The surface this nanobody came to cover, on a DUF2190 family protein from Gammaproteobacteria, combined strands bearing leucine, proline and aromatic side chains with loops rich in small residues.

Target sequence: MAKNYVSTGSQHTFVAPAGGVTSGKPVKIGALTVVPLESAAAGEEFSGALGGVWLLPCDTALTLGAAVKWDGAKLVADTTKDADDFGKLLSGGASGYAEALIVQ

Starting nanobody: QVQLQESGGGLVQAGGSLRLSCAASGSISSISVMGWYRQAPGKEREFVATISSFGLPNYADSVKGRFTISRDNAKNTVYLQMNSLKPEDTAVYYCAVLEPSGGGPRRIKQYWGQGTQVTVSS

Here is the predicted structure of the unmutated complex.
């Protein structure tokens, strides 16, 4: 039995960066893609998801399976400059929203 | 079942303003997205604006800066403030609720209202 197990790694407690975090709005913490499960002011602790599938605003041209980044407001093509890595689409974005899987 | 009731449409002169409202009744997910789409005669329905239950908006480029979407989660109601209206904004405006698929292979679930006519005269 491994004695160094801590958690599944599906969630973790973080300190909110400058500007704080908003529940459900992706944030980058270092190299990590995090979706806050709660809102928090800068310097406060919050629980964040490190995986899972999230319903997020999305460029309407993107389709199932596309690699995507987060530009601060919506999921965009992975070729977009100055956007944060996010993951891959599990639905198309034609409606203006998509289901997206976090891929670290 | 989700039922959607739009209101606030009408006739307005170019440069004017209108405010659309849409109330959702029935069972909707707390993580649902509410939004507005429009269809002009002879054109396909197009995305206008959406907002998550967390207040995260998305706008079509053609309306950004002129339209503002907001929602009241307690009332399951979404609003679209339309300013600086142009004749090109003339369309039937549809309220929609978008819900997650629940992890299945199908697309996002979509529920639609009956539409409200917005006509912008020059």
């Amino acid at each position: 039995m491994a004695k160094n197990y801590v958690s599944t790694g599906s969630q973790h407690t973080f300190v909110a960066p400058a500007g704080g975090v908003t529940s459900g709005k992706p944030v980058k913490i270092g190299a990590l893609t995090v979706v806050p499960l709660e809102s928090a002011a800068a310097g406060e602790e919050f629980s964040g998801a490190l995986g899972g599938v999230w319903l997020l605003p999305c460029d309407t041209a993107l389709t199932l399976g596309a690699a995507v980044k987060w530009d601060g407001a919506k999921l965009v093509a992975d070729t977009t400059k100055d956007a944060d890595d996010f993951g891959k689409l599990l639905s198309g974005g034609a409606s203006g929203y998509a289901e997206a899987l976090i891929v670290q | 079942q989700v039922q959607l009731q739009e209101s606030g449409g009408g006739l307005v002169q170019a440069g004017g303003s209108l405010r659309l409202s849409c109330a959702a009744s029935g069972s909707i997910s707390s993580i649902s997205v509410m939004g507005w789409y429009r269809q002009a005669p002879g054109k396909e329905r197009e995305f206008v604006a959406t907002i998550s239950s967390f207040g995260l908006p998305n706008y079509a480029d053609s309306v950004k800066g002129r339209f503002t979407i907001s929602r009241d989660n307690a009332k399951n109601t979404v609003y679209l403030q339309m300013n600086s209206l142009k004749p090109e904004d003339t369309a039937v405006y549809y309220c929609a609720v978008l819900e997650p698929s629940g992890g299945g292979p199908r697309r996002i679930k979509q529920y639609w209202g009956q539409g409200t006519q917005v006509t912008v005269s020059s």

All structures and outcomes here were computed rather than measured, so real binding may differ. Each trial altered the parent, meaning the best design so far. Residues are numbered sequentially along each chain, without an antibody numbering scheme.

## Trial 1: F54N+L98E

F54N+L98E reduced predicted binding relative to the parent. It replaced hydrophobic side chains in the binding loops CDR2 and CDR3 with a polar and a charged one. Neither design could be placed reliably on the target, so contacts offered no explanation.

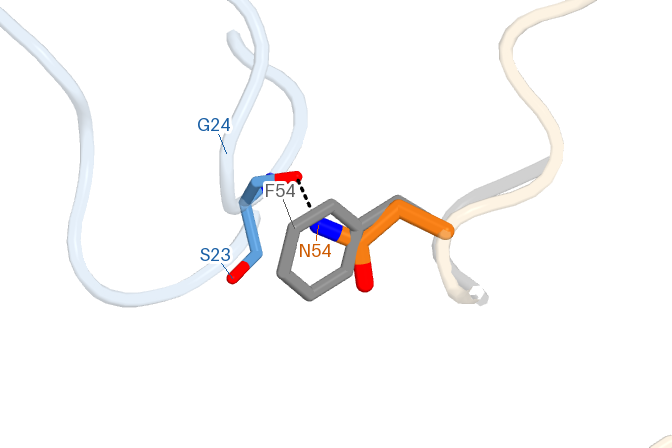
F54N near target Ser23 and Gly24, with the old side chain gray, the new one orange and target residues blue. The close-ups each come from a single predicted structure, whose polar contacts are dashed; the text counts only contacts that most of the models share.

## Trial 2: L56I+I108V

With L56I+I108V, the binder was expected to bind about as strongly as the parent. These conservative substitutions in CDR2 and CDR3 left its placement uncertain and were not kept.

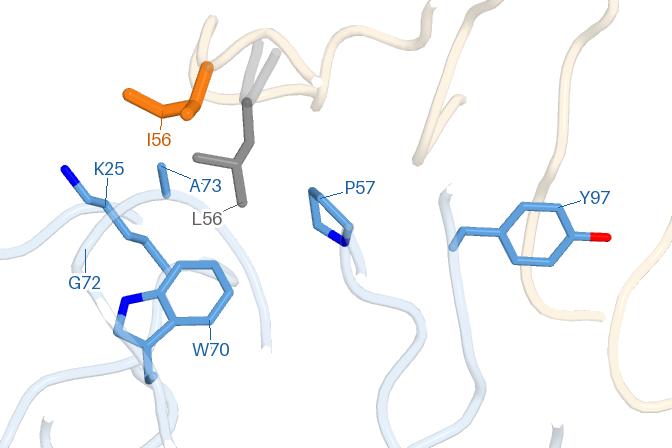
L56I near target Lys25, Pro57 and Trp70.

## Trial 3: T50L+L56W

T50L+L56W looked like a non-event for predicted binding. The variant did acquire a defined position, with binder Leu50 against target Tyr97 and binder Trp56 across target Lys25, Pro26, Leu56, Pro57 and Trp70. These plausible CDR2 contacts brought no advantage, and the parent stayed.

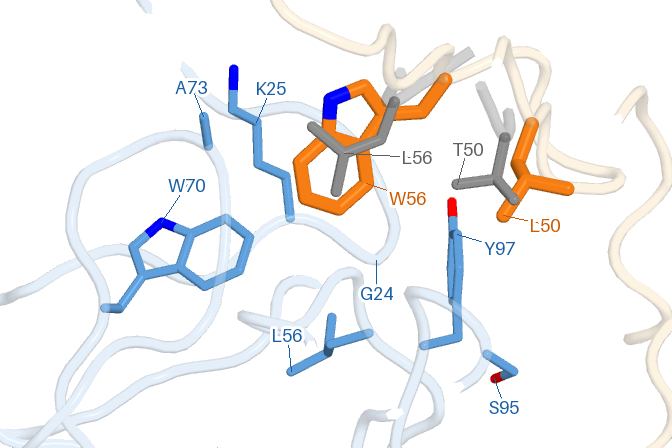
T50L+L56W with target Lys25, Leu56, Trp70 and Tyr97.

## Trial 4: P100V

P100V was a large gain for predicted binding and became the parent. The binder now had a well-defined position, although its Val100 only grazed target Leu55. Because proline restricts the backbone, replacing it may have let CDR3 adopt a shape that served the rest of the interface.

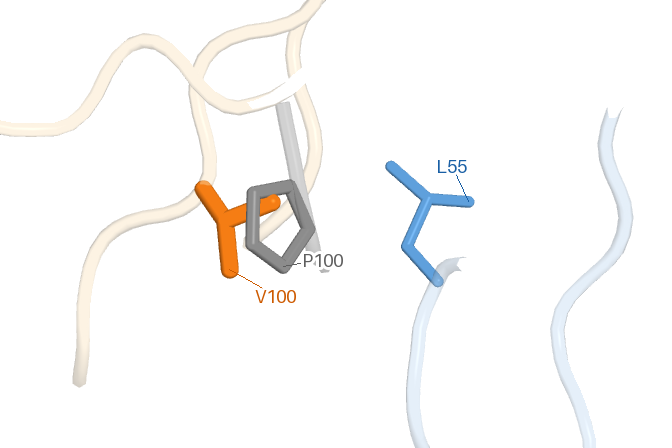
P100V beside target Leu55, with the old binder laid onto the new pose.

## Trial 5: T50V+I51V

Benchmarked against the parent, T50V+I51V ranked higher for predicted binding, and both substitutions were carried forward. In CDR2, Thr50 had skimmed target Ser95 and Gly96, whereas Val50 rested against Gly96. Binder position 51 made no lasting contact either way. Binder Ile108 took over from Val33 at target Leu55, and binder Phe54 left target Pro57. Exchanging a hydroxyl for a methyl may have favored close packing, but neither substitution was tested alone.

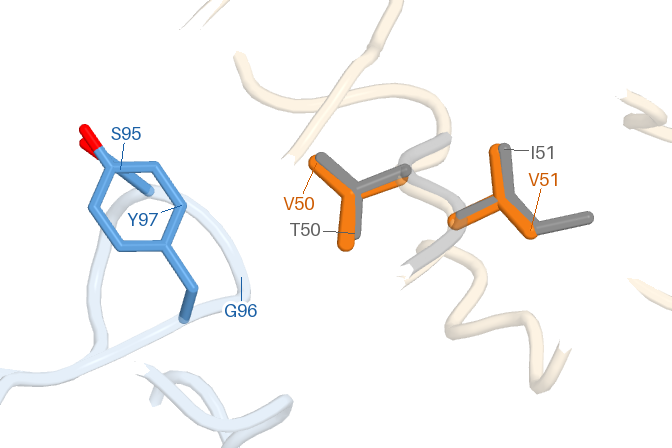
T50V+I51V near target Ser95, Gly96 and Tyr97.

## Trial 6: P57Q

P57Q gave a worse binder in the model. Neither proline nor glutamine at this CDR2 position steadily touched the target, but target Trp70 passed from binder Phe54 to binder Leu56, suggesting an indirect effect through loop shape.

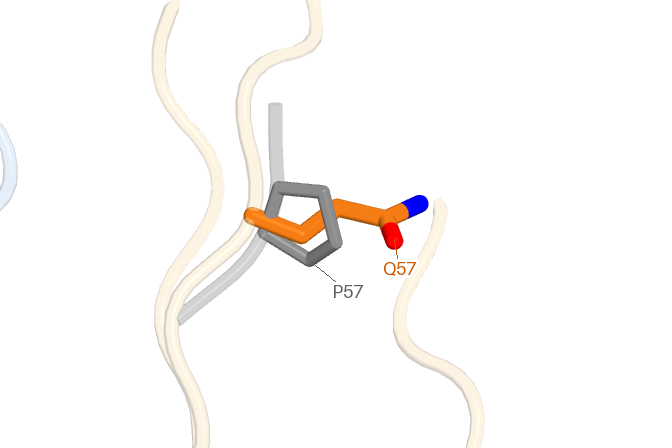
P57Q, with no target residue close enough to be drawn.

## Trial 7: F54K+G103R

F54K+G103R sharply reduced predicted binding. Binder Phe54 had nestled among target Gly24, Lys25, Leu56 and Trp70, while Gly103 in CDR3 had no stable partner. The variant could no longer be placed reliably. Trading an aromatic ring for a positive charge near target Lys25 was a plausible cause, though the arginine may have contributed.

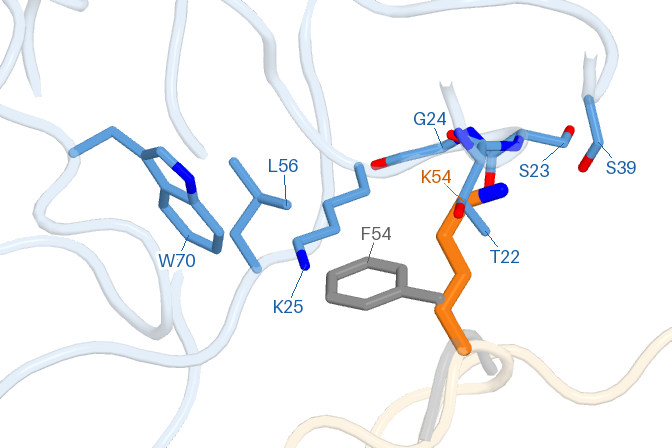
F54K laid onto the earlier design's pose, near target Gly24, Lys25, Leu56 and Trp70.

## Trial 8: L98F

The L98F variant was computed to bind more weakly than the parent. In CDR3, Leu98 had bridged target Leu55 and Tyr97. Phe98 kept only Tyr97, while binder Val33 picked up Leu55. A branched side chain apparently fitted this space better than a flat ring.

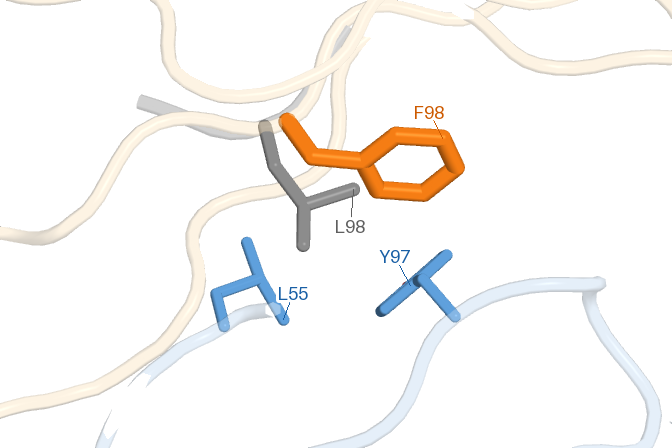
L98F with target Leu55 and Tyr97.

## Trial 9: S52Y

S52Y amounted to a heavy loss for predicted binding. Ser52 in CDR2 had lain against target Pro57, and tyrosine reached target Leu56 as well. However, binder Phe54 lost target Leu56 and Trp70, and binder Ile108 lost target Leu55. The bulky ring probably displaced its neighbors, at a cost that new contacts from binder Val33 and Leu56 did not repay.

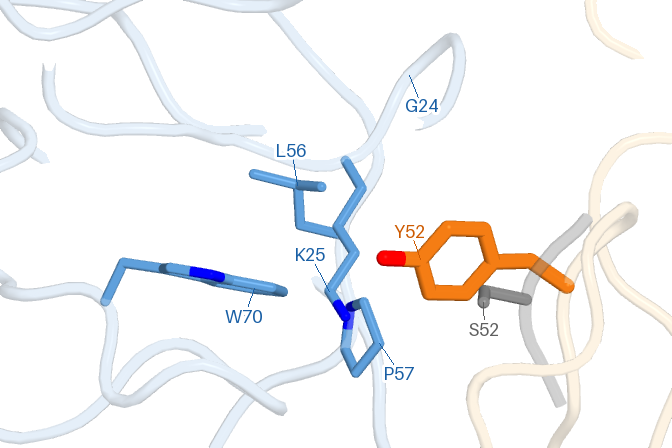
S52Y near target Leu56, Pro57 and Trp70.

## Trial 10: F54Y+L56N

F54Y+L56N was a loss for modelled binding. Binder Tyr54 retained target Gly24 and Lys25 but gave up Leu56 and Trp70. Binder Leu56 had pressed against target Lys25 and Ala73, whereas asparagine merely brushed that area. Both substitutions added polarity where nonpolar packing seemed useful, so either could have been responsible.

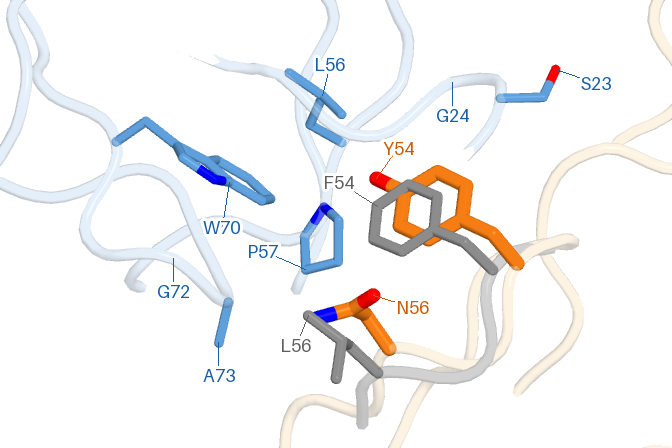
F54Y+L56N with target Gly24, Leu56, Trp70 and Ala73.

## Trial 11: Q110M

Against the parent, Q110M ranked about equally for predicted binding and was not kept. Gln110 in CDR3 had hydrogen-bonded to target Tyr97, while methionine found no steady partner. The binder shifted, shedding some contacts elsewhere, and its Ser52 now hydrogen-bonded to Tyr97 as its Val50 settled against that residue. This rearrangement may have offset the lost bond.

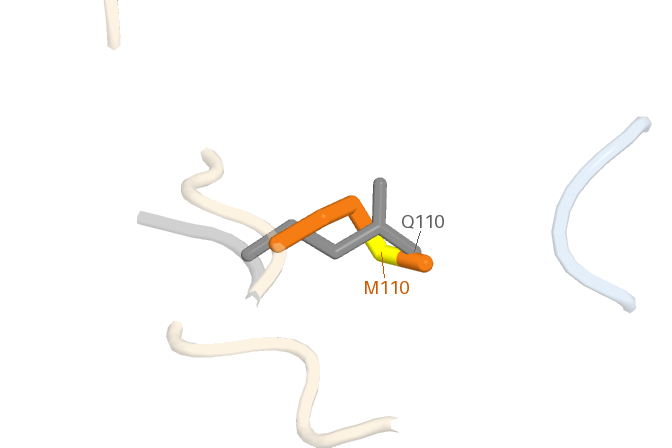
Q110M, with the old binder laid onto the new pose and no target residue close enough to be drawn.

## Trial 12: S52G+L56G

S52G+L56G produced a far worse predicted binder. Binder position 52 lost target Pro57, and position 56 traded side-chain packing for a backbone hydrogen bond with target Ala73. Binder Phe54 also left target Leu56 and Trp70 and met Ser23. The glycines probably removed useful surface and loosened CDR2.

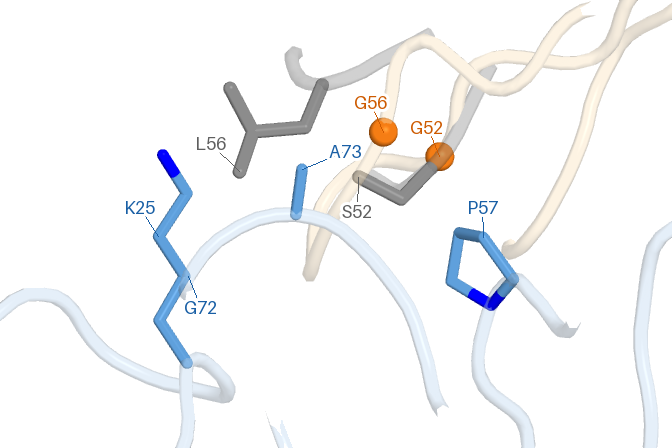
S52G+L56G near target Lys25, Pro57 and Ala73.

## Trial 13: F54H

F54H greatly reduced predicted binding. Histidine stayed by target Gly24 and hydrogen-bonded to the backbone of target Ser23, but abandoned Lys25, Leu56 and Trp70. Other contacts reshuffled, and the bond from binder Gln110 to target Tyr97 disappeared. This lone substitution suggested that a smaller, more polar ring could not stand in for phenylalanine, even with a new hydrogen bond.

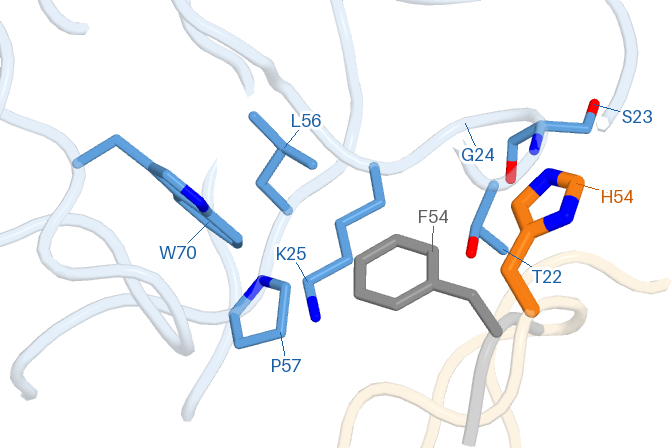
F54H with target Ser23, Gly24, Lys25, Leu56 and Trp70.

## Trial 14: F54Y+N58H

With F54Y+N58H, the binder was expected to bind much more weakly than the parent. In CDR2, His58 preserved asparagine's hydrogen bonds to the backbone of target Cys58 and Gly96 and added packing around them. Binder Tyr54, however, held only target Gly24, and binder Ser52 lost target Pro57. The added contacts did not rescue the pair, although the blame could not be divided between them.

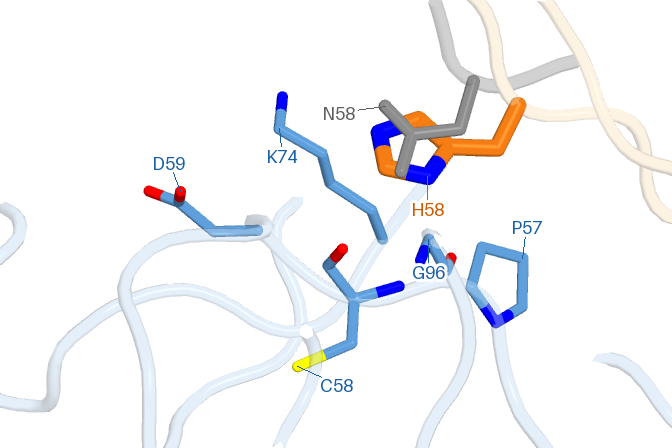
N58H near target Pro57, Cys58, Lys74 and Gly96.

## Trial 15: S52I+P57Q

S52I+P57Q emerged as a gain for predicted binding and became the parent. Where serine had met only target Pro57, binder Ile52 spanned target Leu55, Leu56 and Pro57. Binder Gln57 made only glancing contact. Binder Leu56 gained target Pro57 and Trp70, binder Phe54 moved from target Lys25 and Leu56 to Ser23, and binder Val50 left target Gly96.

Since P57Q alone had hurt, isoleucine was the likelier contributor, perhaps matching the hydrophobic strand without tyrosine's bulk. It was never tested alone, however, and the substitutions may have cooperated.

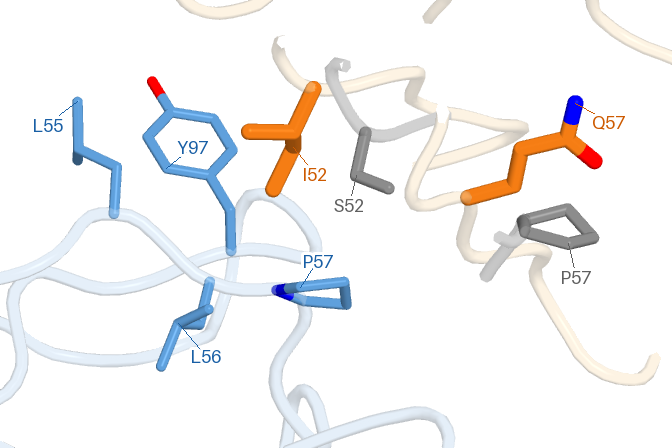
S52I+P57Q with target Leu55, Leu56, Pro57 and Tyr97.

## Trial 16: L56V

L56V was a loss for computed binding. Valine retained target Lys25 and Pro57 and touched Ala73, but no longer reached Trp70. Binder Phe54 and Val50 regained earlier contacts, while binder Ile52 lost target Leu56. Leucine's extra length probably mattered in this arrangement.

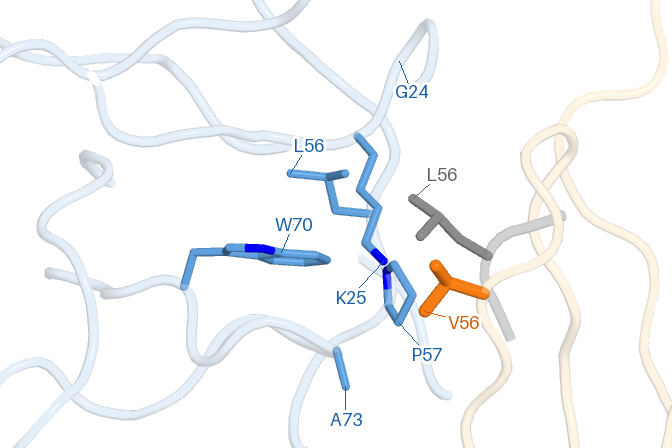
L56V near target Lys25, Pro57, Trp70 and Ala73.

## Trial 17: F54Y+Q57P

Compared with the parent, F54Y+Q57P ranked lower for predicted binding. Binder Tyr54 kept target Ser23 and added Gly24, and binder Val50 regained target Gly96. The restored proline, like glutamine, only skimmed target Pro57 and Ala73. These contacts did not explain the decline.

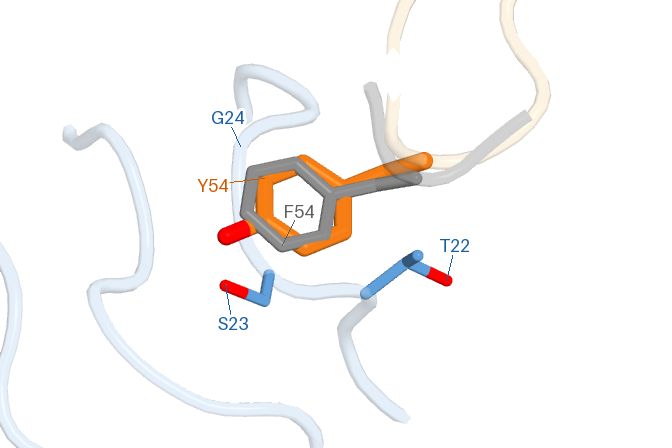
F54Y beside target Thr22, Ser23 and Gly24.

## Trial 18: V33E+N58Y

V33E+N58Y made a much worse binder in the model. Val33 in CDR1 had leaned on target Tyr97, while binder Asn58 had touched target Pro57 and bonded to the backbone of target Cys58 and Gly96. The variant had no dependable placement. Burying a charge or forcing a large ring into the asparagine site could each have been the cause.

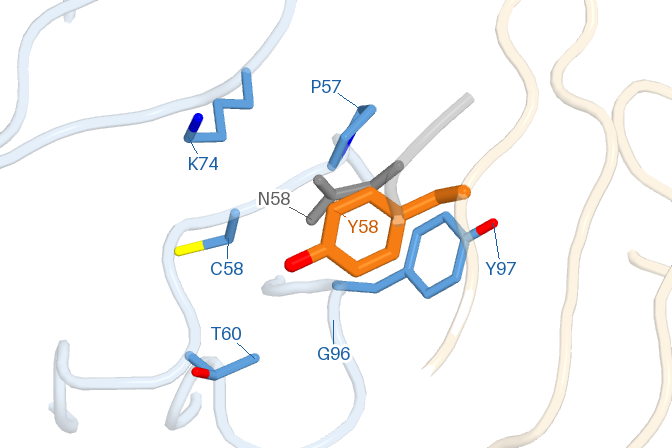
N58Y with target Pro57, Cys58, Gly96 and Tyr97.

## The resulting design

The best design came from trial 15. It carried T50V+I51V+S52I+P57Q+P100V, had a confidently modelled interface and ranked far above the start for predicted binding.

Final sequence: QVQLQESGGGLVQAGGSLRLSCAASGSISSISVMGWYRQAPGKEREFVAVVISFGLQNYADSVKGRFTISRDNAKNTVYLQMNSLKPEDTAVYYCAVLEVSGGGPRRIKQYWGQGTQVTVSS

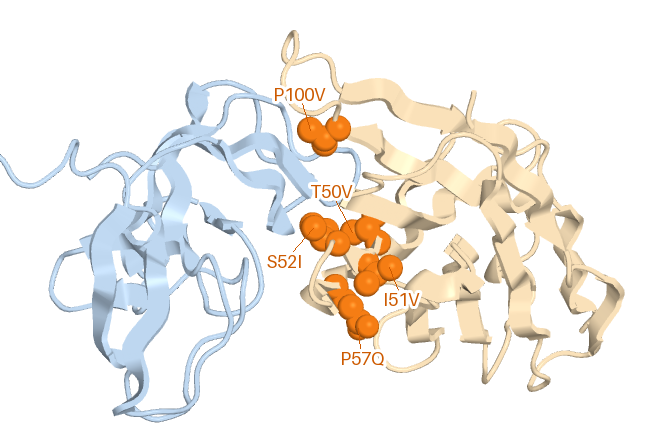
The whole final complex, with the target pale blue, the binder pale orange and side chains that differ from the start as orange spheres.

The predictions favored medium-sized, branched hydrophobic side chains over the target's strands. Binder Ile52 lay along target Leu55 to Pro57, binder Leu56 reached target Trp70, and binder Val33 and Leu98 met target Tyr97. Around them, binder Asn58 and framework Tyr37 hydrogen-bonded to the target backbone, and framework Phe47 covered target Thr60, Ser95 and Gly96. Valine was preferred to proline at binder position 100 despite scant contact, whereas the hydrogen bond from binder Gln110 appeared replaceable.

The predictions also favored keeping binder Phe54, since every variant with a more polar residue there fared worse, though only histidine was tested alone. The binder changes to avoid were aromatic rings at 52 or 98 and a shorter side chain at 56, along with two combinations tested only as pairs: glycines at 52 and 56, and a negative charge at 33 with a bulky ring at 58.